# Substitutions in an antibody Fv modelled against a DUF4274 domain-containing protein

The target is a DUF4274 domain-containing protein from Actinomycetes: MHCDDEEFEQLRLLDRLRRDNPVLTAWLTRHSNAFPAWTSRHKGVWDFSLDSLDRLETLVRAAYPGYDEARDGEDGDLLPVAAWYLGEVHNRHFGTSWQYHPDSPTAAGPRIRPFVMPPWERIFDYEDEDGIEDDARPMFTPMEALYRLFVPGTPPLRDGSPYEPTA

The starting Fv, with heavy and light chains each numbered sequentially: VH: EVQLVESGGGLVQPKGSLKLSCAASGFTFSKKWMNWVRQAPGKGLEWVARIYDKKLSYATYYADSVKDRFTISRDDSQSMLYLQMNNLKTEDTAMYYCVRESKKYTDYREIEVLDYWGQGTLVTVSA VL: DIQMTQSTSSLSASLGDRVTISCRASQDIYGYLNWYQQKPDGTVKVLIYYTDKLHSGVPSRFSGSGSGTDYSLTISNLEQEDIATYFCQQNFMLPLTFGGGTKLEIK

Predicted starting complex, target first:
């Protein structure tokens, strides 16, 4: 049995564990259920379009004076549903799906940071020129992207995706 | 085998100009962010400039020490990185490195790394 | 701009020793801290990215740690090939900035 084959199989196992994480499922359910009320508090067109990311950026930038304040708001009213929405926009436009690392602390509470990633069957599309040593599929963590809006030089939220559009 | 080969260094007088080139091979150049980093003799490393890829419209950023005097550019069809240096000063004397910037991944985020460095080309600015 | 400080400019140690090189940022950089090795011939290689992640091919005797403003590179079981200057670098925001370097010599 080749060592590279064993390492590749471990990456595949990790991918499945990240997709099938019960903490992730609960987080997704919580925020999808909260979304209707959230749209009532934050008026706008929330149609999961790429254009709606400009509106999301405006909303988030107006809510906080800076990076540290946004990070402190990670478990507040605005950002958790905003992060869910941003990830859902990515899933629809770039073919990604939600993941959460299985080794994350079970006592993490509302400060978990699920991410999106292209599906496993596309792992070779993201291979580095050095070959596959690790899972090189780009990760996009919506909560991180939201508070990095307050870092000078960060691209607009609409342009900040590491993915190529699916169509 | 990633290779970055700088050229165009040399001796130049103050207020002169010089254009550095970097030939890249062994990777998909058009998908990487590229940088120039310099090191004055006996000194530490100083980041000079970054140029992004096509997805970010080839945006450029410069250290304050070189802003408005230096221009970073790239030619993706030929896998070339350039640094046009104008109005050179004695403090610009340094070894200039062509540096690839790549994305690496942690458990929960994407990180940019200056992961491959050329051998450098020496620029000497003296009266 | 974020200032990166390596307070120890040079360090001497014996083969087999464990050495720690410190790096301090002028503000929180949230773990966006890389370590580079520059050999005497000028060759530069990345060792550690994002505080504690080993770059491919880097020996396991190198490790990184830290948080907030305070970061460290540790070399266990020091070898002759580890004679180099070590730079920390933040990539939290532009401009990218390096520490002044710590030159490591073997006694």
């Amino acid at each position: 049995m080749h060592c590279d084959d064993e390492e590749f199989e471990q990456l595949r196992l990790l991918d499945r564990l990240r997709r099938d994480n019960p903490v992730l499922t609960a987080w997704l359910t919580r925020h999808s259920n909260a979304f209707p009320a959230w749209t009532s508090r934050h008026k706008g067109v929330w149609d999961f379009s790429l254009d709606s990311l400009d509106r999301l950026e405006t909303l988030v930038r107006a809510a906080y004076p800076g990076y540290d304040e946004a990070r402190d708001g990670e478990d507040g009213d605005l950002l958790p549903v905003a992060a869910w929405y941003l990830g859902e926009v990515h899933n629809r436009h770039f073919g990604t799906s939600w993941q959460y690392h299985p080794d994350s602390p079970t006592a993490a509470g509302p400060r978990i940071r699920p991410f999106v990633m292209p599906p496993w069957e596309r792992i070779f599309d993201y291979e580095d020129e050095d070959g596959i040593e690790d899972d090189a599929r780009p990760m996009f963590t919506p909560m991180e992207a939201l508070y990095r809006l307050f870092v000078p030089g960060t691209p607009p939220l609409r342009d900040g995706s590491p993915y190529e559009p699916t169509a | 085998e990633v290779q970055l080969v700088e050229s165009g260094g040399g001796l130049v007088q103050p207020k002169g100009s010089l254009k550095l080139s970097c030939a890249a091979s062994g990777f998909t150049f058009s998908k990487k962010w590229m940088n120039w980093v310099r090191q004055a003799p006996g000194k530490g490393l100083e980041w000079v400039a970054r140029i992004y890829d096509k997805k970010l419209s080839y945006a450029t950023y410069y250290a304050d020490s070189v802003k408005d005097r230096f221009t970073i550019s790239r030619d993706d069809s030929q896998s070339m990185l350039y640094l046009q240096m104008n109005n050179l000063k004695t403090e610009d004397t340094a070894m200039y490195y062509c540096v690839r910037e790549s994305k690496k991944y942690t458990d929960y985020r994407e990180i940019e790394v200056l992961d491959y460095w050329g051998q450098g080309t020496l620029v000497t600015v003296s009266a | 701009d974020i200032q990166m400080t390596q307070s120890t400019s040079s360090l001497s140690a014996s083969l087999g020793d464990r050495v720690t090189i410190s790096c301090r940022a002028s503000q929180d950089i949230y773990g966006y801290l890389n370590w580079y090795q520059q050999k005497p011939d000028g060759t530069v290689k990345v060792l550690i990215y994002y505080t504690d992640k080993l770059h491919s091919g880097v020996p396991s005797r190198f490790s990184g740690s830290g948080s907030g403003t305070d970061y460290s590179l540790t070399i266990s079981n020091l070898e002759q090939e580890d004679i180099a200057t070590y730079f920390c670098q933040q990539n939290f925001m532009l401009p990218l900035t390096f520490g002044g370097g710590t030159k490591l010599e073997i006694k």

All structures and binding outcomes here are computed predictions, with no affinity measurements behind them.

## Round 1

Light p.Phe92Ile, in CDR-L3, makes predicted affinity fall sharply. Phe92 lies against target Tyr67, Arg148 and Val151, and its backbone hydrogen-bonds to Arg148. The variant cannot be placed reliably, which suggests that a shorter, branched side chain is a poor replacement for the flat ring.

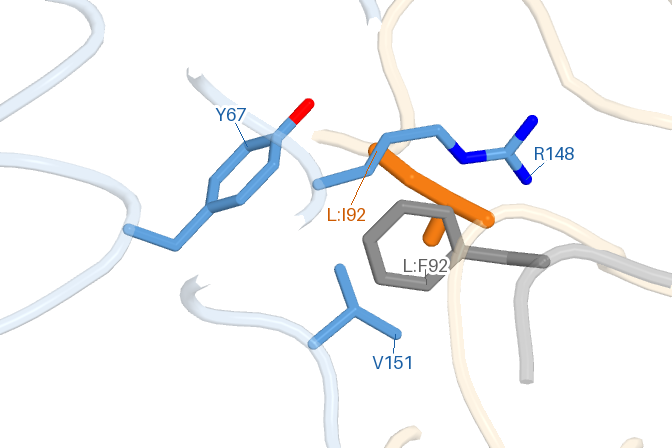
Light p.Phe92Ile beside target Tyr67, Arg148 and Val151, with the old side chain gray, the new one orange and target residues blue. Dashes in these pictures mark polar contacts in a single prediction; the text goes by what most predictions agree on, which may be fewer bonds.

## Round 2

With heavy p.Leu56Phe/p.Tyr105Glu and light p.Tyr30Phe, the Fv is predicted to bind far more weakly. No dependable complex emerges. Heavy Tyr105 (CDR-H3) covers target Ala136, Pro138 and Met139, a nonpolar patch unlikely to welcome a charge. Light Phe30 (CDR-L1) lacks a hydroxyl to offer target Asp68, and heavy Phe56 (CDR-H2) adds bulk beside target Pro155. Any could be responsible.

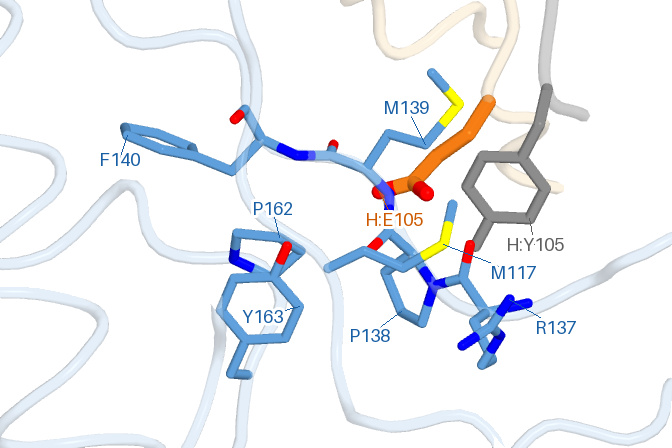
Heavy p.Tyr105Glu, superposed on the earlier pose, near target Pro138 and Met139.

## Round 3

Heavy p.Tyr116Arg, in CDR-H3, leaves predicted affinity essentially unchanged. Tyrosine has no lasting target contact, whereas arginine forms a salt bridge with target Glu129. The pairing may barely repay the cost of displacing water from the charges. The starting design stays.

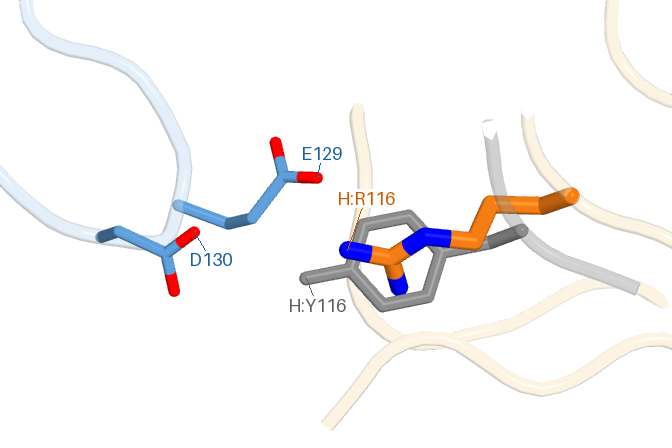
Heavy p.Tyr116Arg with target Glu129 and Asp130.

## Round 4

Predicted affinity rises with heavy p.Tyr52Trp/p.Tyr116Arg and light p.Asn91Ser, and all are kept. None of the original residues engages the target steadily. Now the larger ring of heavy Trp52 (CDR-H2) reaches target Pro155, heavy Arg116 pairs with target Glu129 and Asp130, and light Ser91 (CDR-L3) grazes target Arg148. Since Arg116 alone changes little, the gain probably involves at least one of its companions.

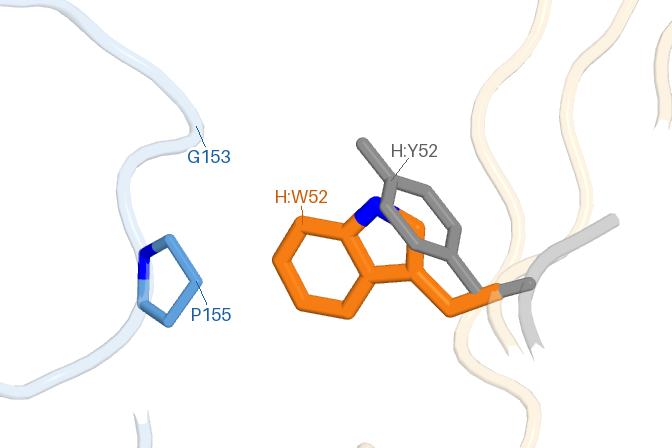
Heavy p.Tyr52Trp with target Gly153 and Pro155.

## Round 5

Heavy p.Trp52Leu/p.Leu56Ile with light p.Phe92Leu is predicted to bind much more weakly than the best design so far. Previously, heavy Trp52 and Leu56 share target Pro155, Leu56 also meets target Asp159, and light Phe92 rests on target Tyr67 and Val151. The variant's position is uncertain; hydrophobicity without the original shapes may be insufficient.

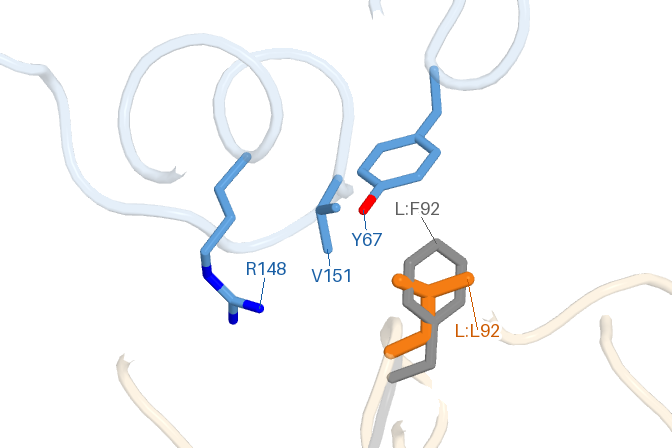
Light p.Phe92Leu with target Tyr67, Arg148 and Val151.

## Round 6

Combining heavy p.Asp107Thr with light p.Tyr30Leu/p.Ser91Asn brings a steep fall in predicted affinity. No trustworthy pose remains. Heavy Asp107 (CDR-H3) and light Ser91 only brush the target, but light Tyr30 lies against target Tyr67 and Arg71 and hydrogen-bonds to Asp68. Leucine has neither ring nor hydroxyl, making it a plausible, unproven cause.

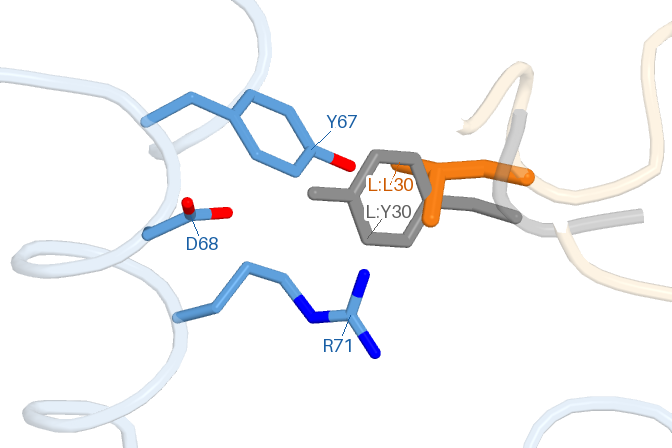
Light p.Tyr30Leu with target Tyr67, Asp68 and Arg71.

## Round 7

Predicted affinity holds about level with heavy p.Arg100Lys, in CDR-H3. Lysine preserves the salt bridge to target Glu129, which also gains heavy Lys32 as a partner but loses heavy Arg116. Heavy Trp52 leaves target Pro155, and light Ser56 leaves target Glu133. Either positive side chain seems adequate, and Arg100 stays.

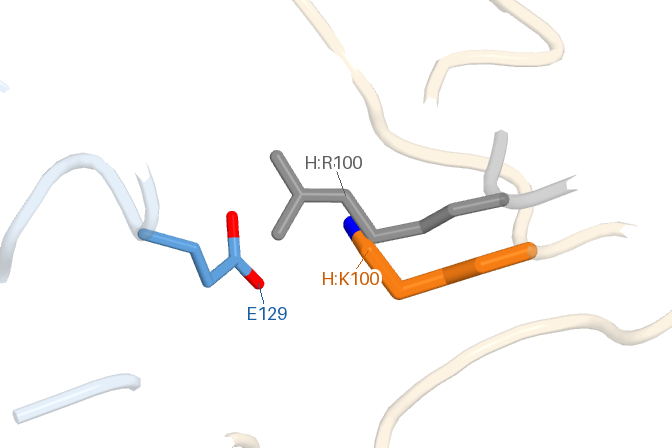
Heavy p.Arg100Lys with target Glu129.

## Round 8

After heavy p.Tyr105Met/p.Glu110Met/p.Arg116Tyr, all in CDR-H3, the Fv is predicted to bind far more weakly. Its placement becomes unreliable. Flexible methionine may cover target Pro138 and Met139 less well than heavy Tyr105 does, and Tyr116 cannot form salt bridges with target Glu129 and Asp130. Heavy Glu110 has no stable target contact, though it could influence the loop's shape.

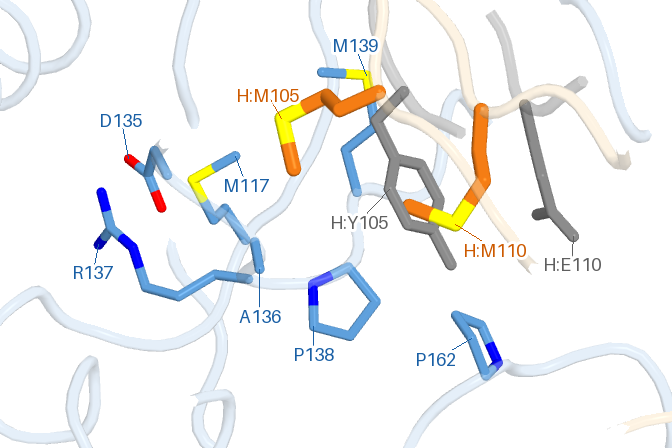
Heavy p.Tyr105Met/p.Glu110Met near target Pro138 and Met139.

## Round 9

Heavy p.Leu56Met/p.Tyr108Phe with light p.Tyr32Asp lowers predicted affinity greatly. With no credible complex, the cause stays open. Heavy Tyr108 (CDR-H3) leans on target Arg113 and bonds to Thr141 through its backbone, both possible for phenylalanine. Heavy Met56 may fit target Pro155 differently. Light Asp32 (CDR-L1) puts negative charge where tyrosine skims target Tyr67, Glu144 and Arg148, risking repulsion from Glu144.

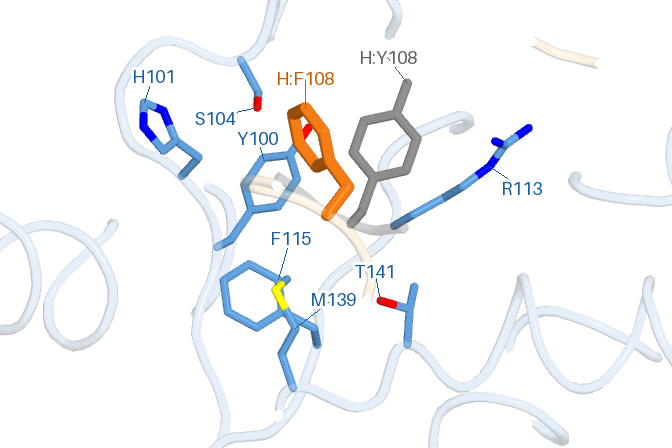
Heavy p.Tyr108Phe near target His101, Arg113 and Thr141.

## Round 10

With light p.Ser56Tyr, in CDR-L2, the Fv is predicted to bind more tightly, becoming the best design so far. Serine's hydrogen bond to target Glu133 gives way to ring packing against target Ile132, and burying that nonpolar surface probably helps. Meanwhile, heavy Thr28 gains a hydrogen bond to target Glu129, heavy Val2 and Arg116 leave that residue, and heavy Arg100 shifts to target Asp130. Heavy Asp115 also approaches Asp130, despite their like charges.

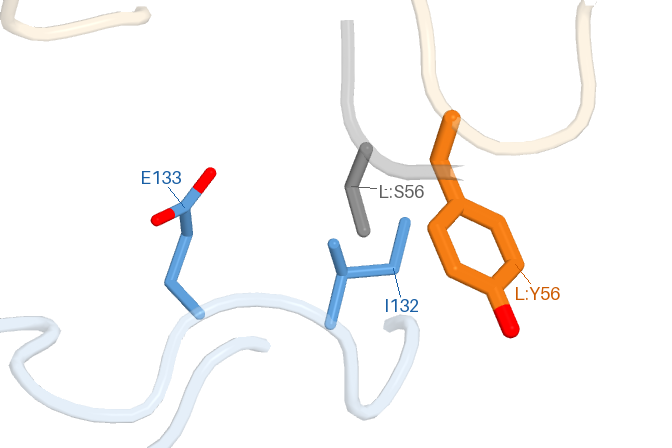
Light p.Ser56Tyr with target Ile132 and Glu133.

## Round 11

Heavy p.Thr106Pro, in CDR-H3, raises predicted affinity and is carried forward. Neither residue holds a steady target contact, but nearby heavy Tyr108 now packs against target Arg18 and Met139. Proline restricts the backbone, so it may hold the loop in a shape that presents this tyrosine well.

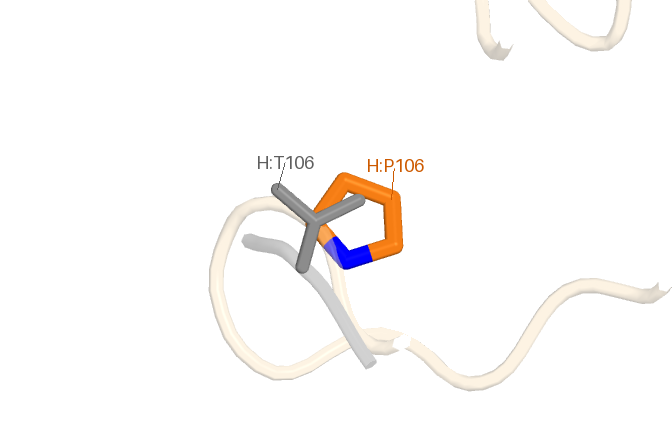
Heavy p.Thr106Pro, with no target residue near enough to draw.

## Round 12

The variant heavy p.Trp52Met/p.Leu56Ile/p.Lys103Thr is predicted to bind much more weakly. Met52 loses tryptophan's contact with target Gly153, Thr154 and Pro155. Ile56 loses target Pro155 and only grazes Asp159, while Thr103 (CDR-H3) gives up a faint contact with target Pro162. Heavy Trp33 also leaves Pro155, and light Tyr32 leaves target Arg148. New packing by heavy Lys55 on target Pro162 and Tyr163 apparently cannot compensate.

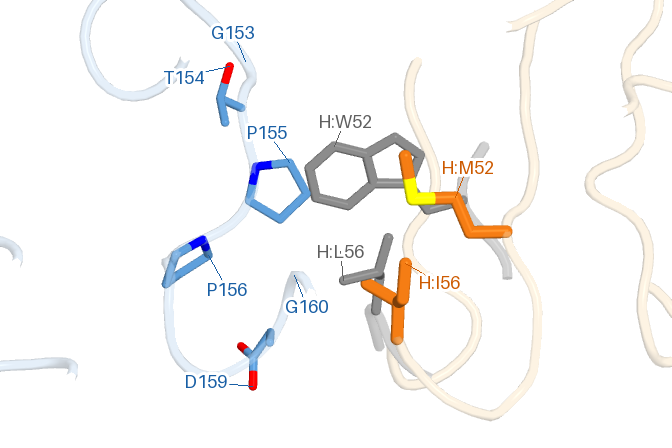
Heavy p.Trp52Met/p.Leu56Ile near target Gly153, Pro155 and Asp159.

## Round 13

Predicted affinity falls a long way with heavy p.Glu110Asp/p.Arg116Tyr and light p.Phe92Leu. Light Leu92 keeps target Tyr67 but loses Val151 and the backbone bond to Arg148. Heavy Tyr116 forfeits the salt bridge to target Asp130, and heavy Asp110 makes only glancing contacts. Gains elsewhere, including a salt bridge from heavy Glu112 to target Arg148, seem insufficient.

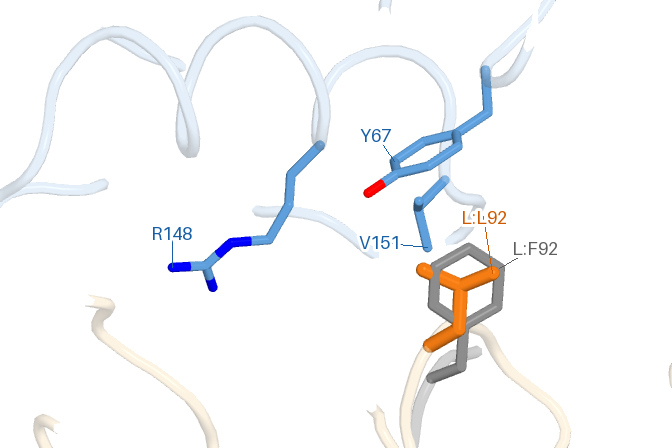
Light p.Phe92Leu among target Tyr67, Arg148 and Val151.

## Round 14

Heavy p.Lys32Tyr/p.Arg109Ile with light p.Tyr32Arg is predicted to bind more tightly, and all are retained. Heavy Arg109 (CDR-H3) pairs with target Glu144 but sits near the positive target Arg113. Isoleucine removes that repulsion and packs against target Thr141 and Glu144. Light Arg32 takes over the salt bridge and, despite their like charges, keeps tyrosine's packing on target Arg148. Heavy Tyr32 (CDR-H1) hydrogen-bonds to target Glu129, where lysine had no lasting contact.

Relocating the charge may help, although no substitution is isolated. The gain comes even as heavy Trp33 and Trp52 leave target Pro155.

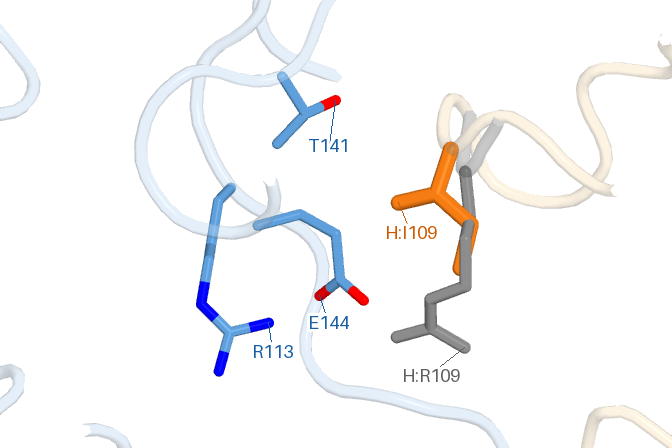
Heavy p.Arg109Ile with target Arg113, Thr141 and Glu144.

## Round 15

A large drop in predicted affinity follows heavy p.Tyr32Lys/p.Asp107Gly with light p.Arg32Tyr. Heavy Lys32 loses the hydrogen bond to target Glu129, and heavy Gly107 loses aspartate's packing on target Pro110. Light Tyr32 offers target Glu144 a hydrogen bond in place of the salt bridge, and heavy Ile109 leaves target Thr141. The missing charge may matter, but glycine could also loosen CDR-H3.

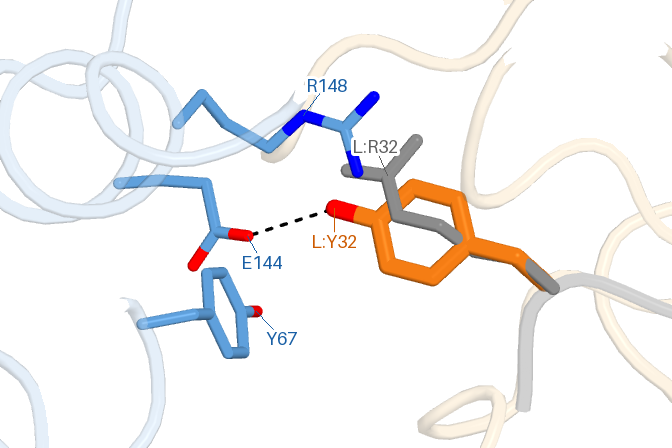
Light p.Arg32Tyr with target Tyr67, Glu144 and Arg148.

## Round 16

Light p.Ser91Phe yields an Fv predicted to bind far more weakly. Serine just reaches target Arg148, while phenylalanine makes no stable target contact. Light Arg32 loses its packing on Arg148, heavy Ile109 leaves target Thr141, and heavy Thr28 loses its bond to target Glu129. The bulky ring may disturb neighbouring loops.

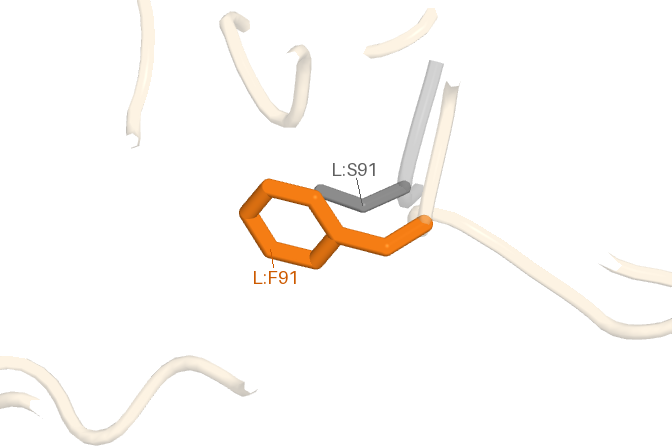
Light p.Ser91Phe, with no target residue within drawing range.

## Round 17

With light p.Phe92Ser, predicted affinity falls steeply. Serine loses target Tyr67 and the backbone bond to Arg148, and only skims Arg148 and Val151. Heavy Trp52 regains target Pro155 without rescuing the design. As in round 1, the ring appears important, perhaps both filling the site and positioning its own backbone.

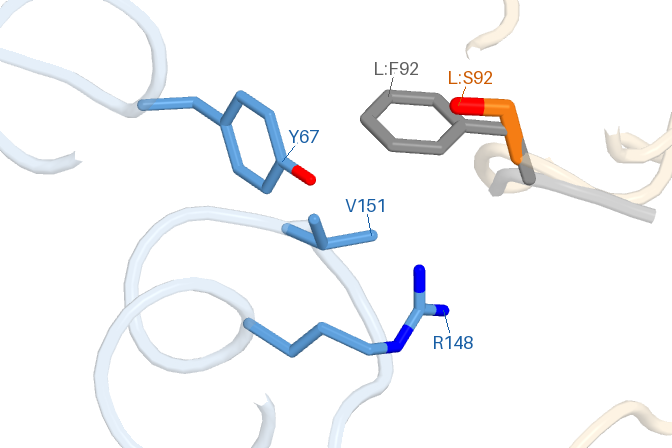
Light p.Phe92Ser with target Tyr67, Arg148 and Val151.

## The resulting design

The best design overall comes from round 14 and carries heavy p.Lys32Tyr/p.Tyr52Trp/p.Thr106Pro/p.Arg109Ile/p.Tyr116Arg and light p.Tyr32Arg/p.Ser56Tyr/p.Asn91Ser. Its interface is modelled with confidence, and it is predicted to bind far more tightly than the starting Fv.

Its sequence is: VH: EVQLVESGGGLVQPKGSLKLSCAASGFTFSKYWMNWVRQAPGKGLEWVARIWDKKLSYATYYADSVKDRFTISRDDSQSMLYLQMNNLKTEDTAMYYCVRESKKYPDYIEIEVLDRWGQGTLVTVSA VL: DIQMTQSTSSLSASLGDRVTISCRASQDIYGRLNWYQQKPDGTVKVLIYYTDKLHYGVPSRFSGSGSGTDYSLTISNLEQEDIATYFCQQSFMLPLTFGGGTKLEIK

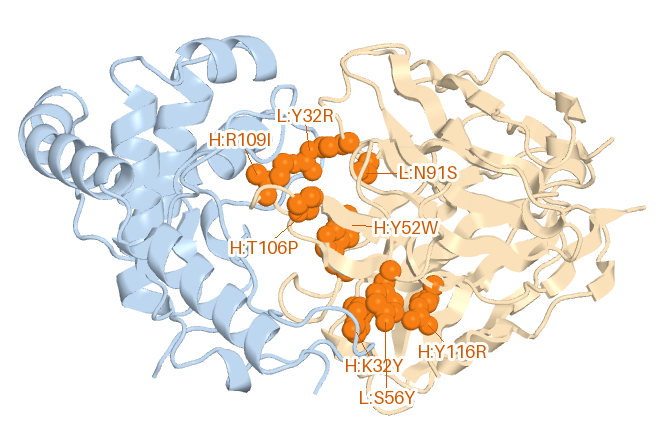
The final complex, with the target pale blue, the binder pale orange and side chains differing from the start as orange spheres.

## What the predictions favor

Single substitutions give the clearest guidance. They favor phenylalanine at light 92 against target Tyr67 and Val151, tyrosine at light 56 against target Ile132, proline at heavy 106, and a small side chain at light 91.

Support for the other positions comes mainly from combined substitutions and modelled contacts. Light Tyr30 supplies a ring and hydroxyl to target Tyr67, Asp68 and Arg71. Heavy Tyr105 covers target Pro138 and Met139, heavy Tyr108 meets target Arg18, His101, Phe115 and Met139, and heavy Leu56 lies on target Pro155. Target Glu144 appears best served by a positive residue at light 32 with a nonpolar one at heavy 109. Target Glu129 takes hydrogen bonds from heavy Thr28 and Tyr32, while Asp130 pairs with heavy Arg100 and Arg116.

The predictions argue against trading the interface rings for smaller or flexible side chains, placing a bulky ring at light 91, or assuming that an added salt bridge alone will tighten binding.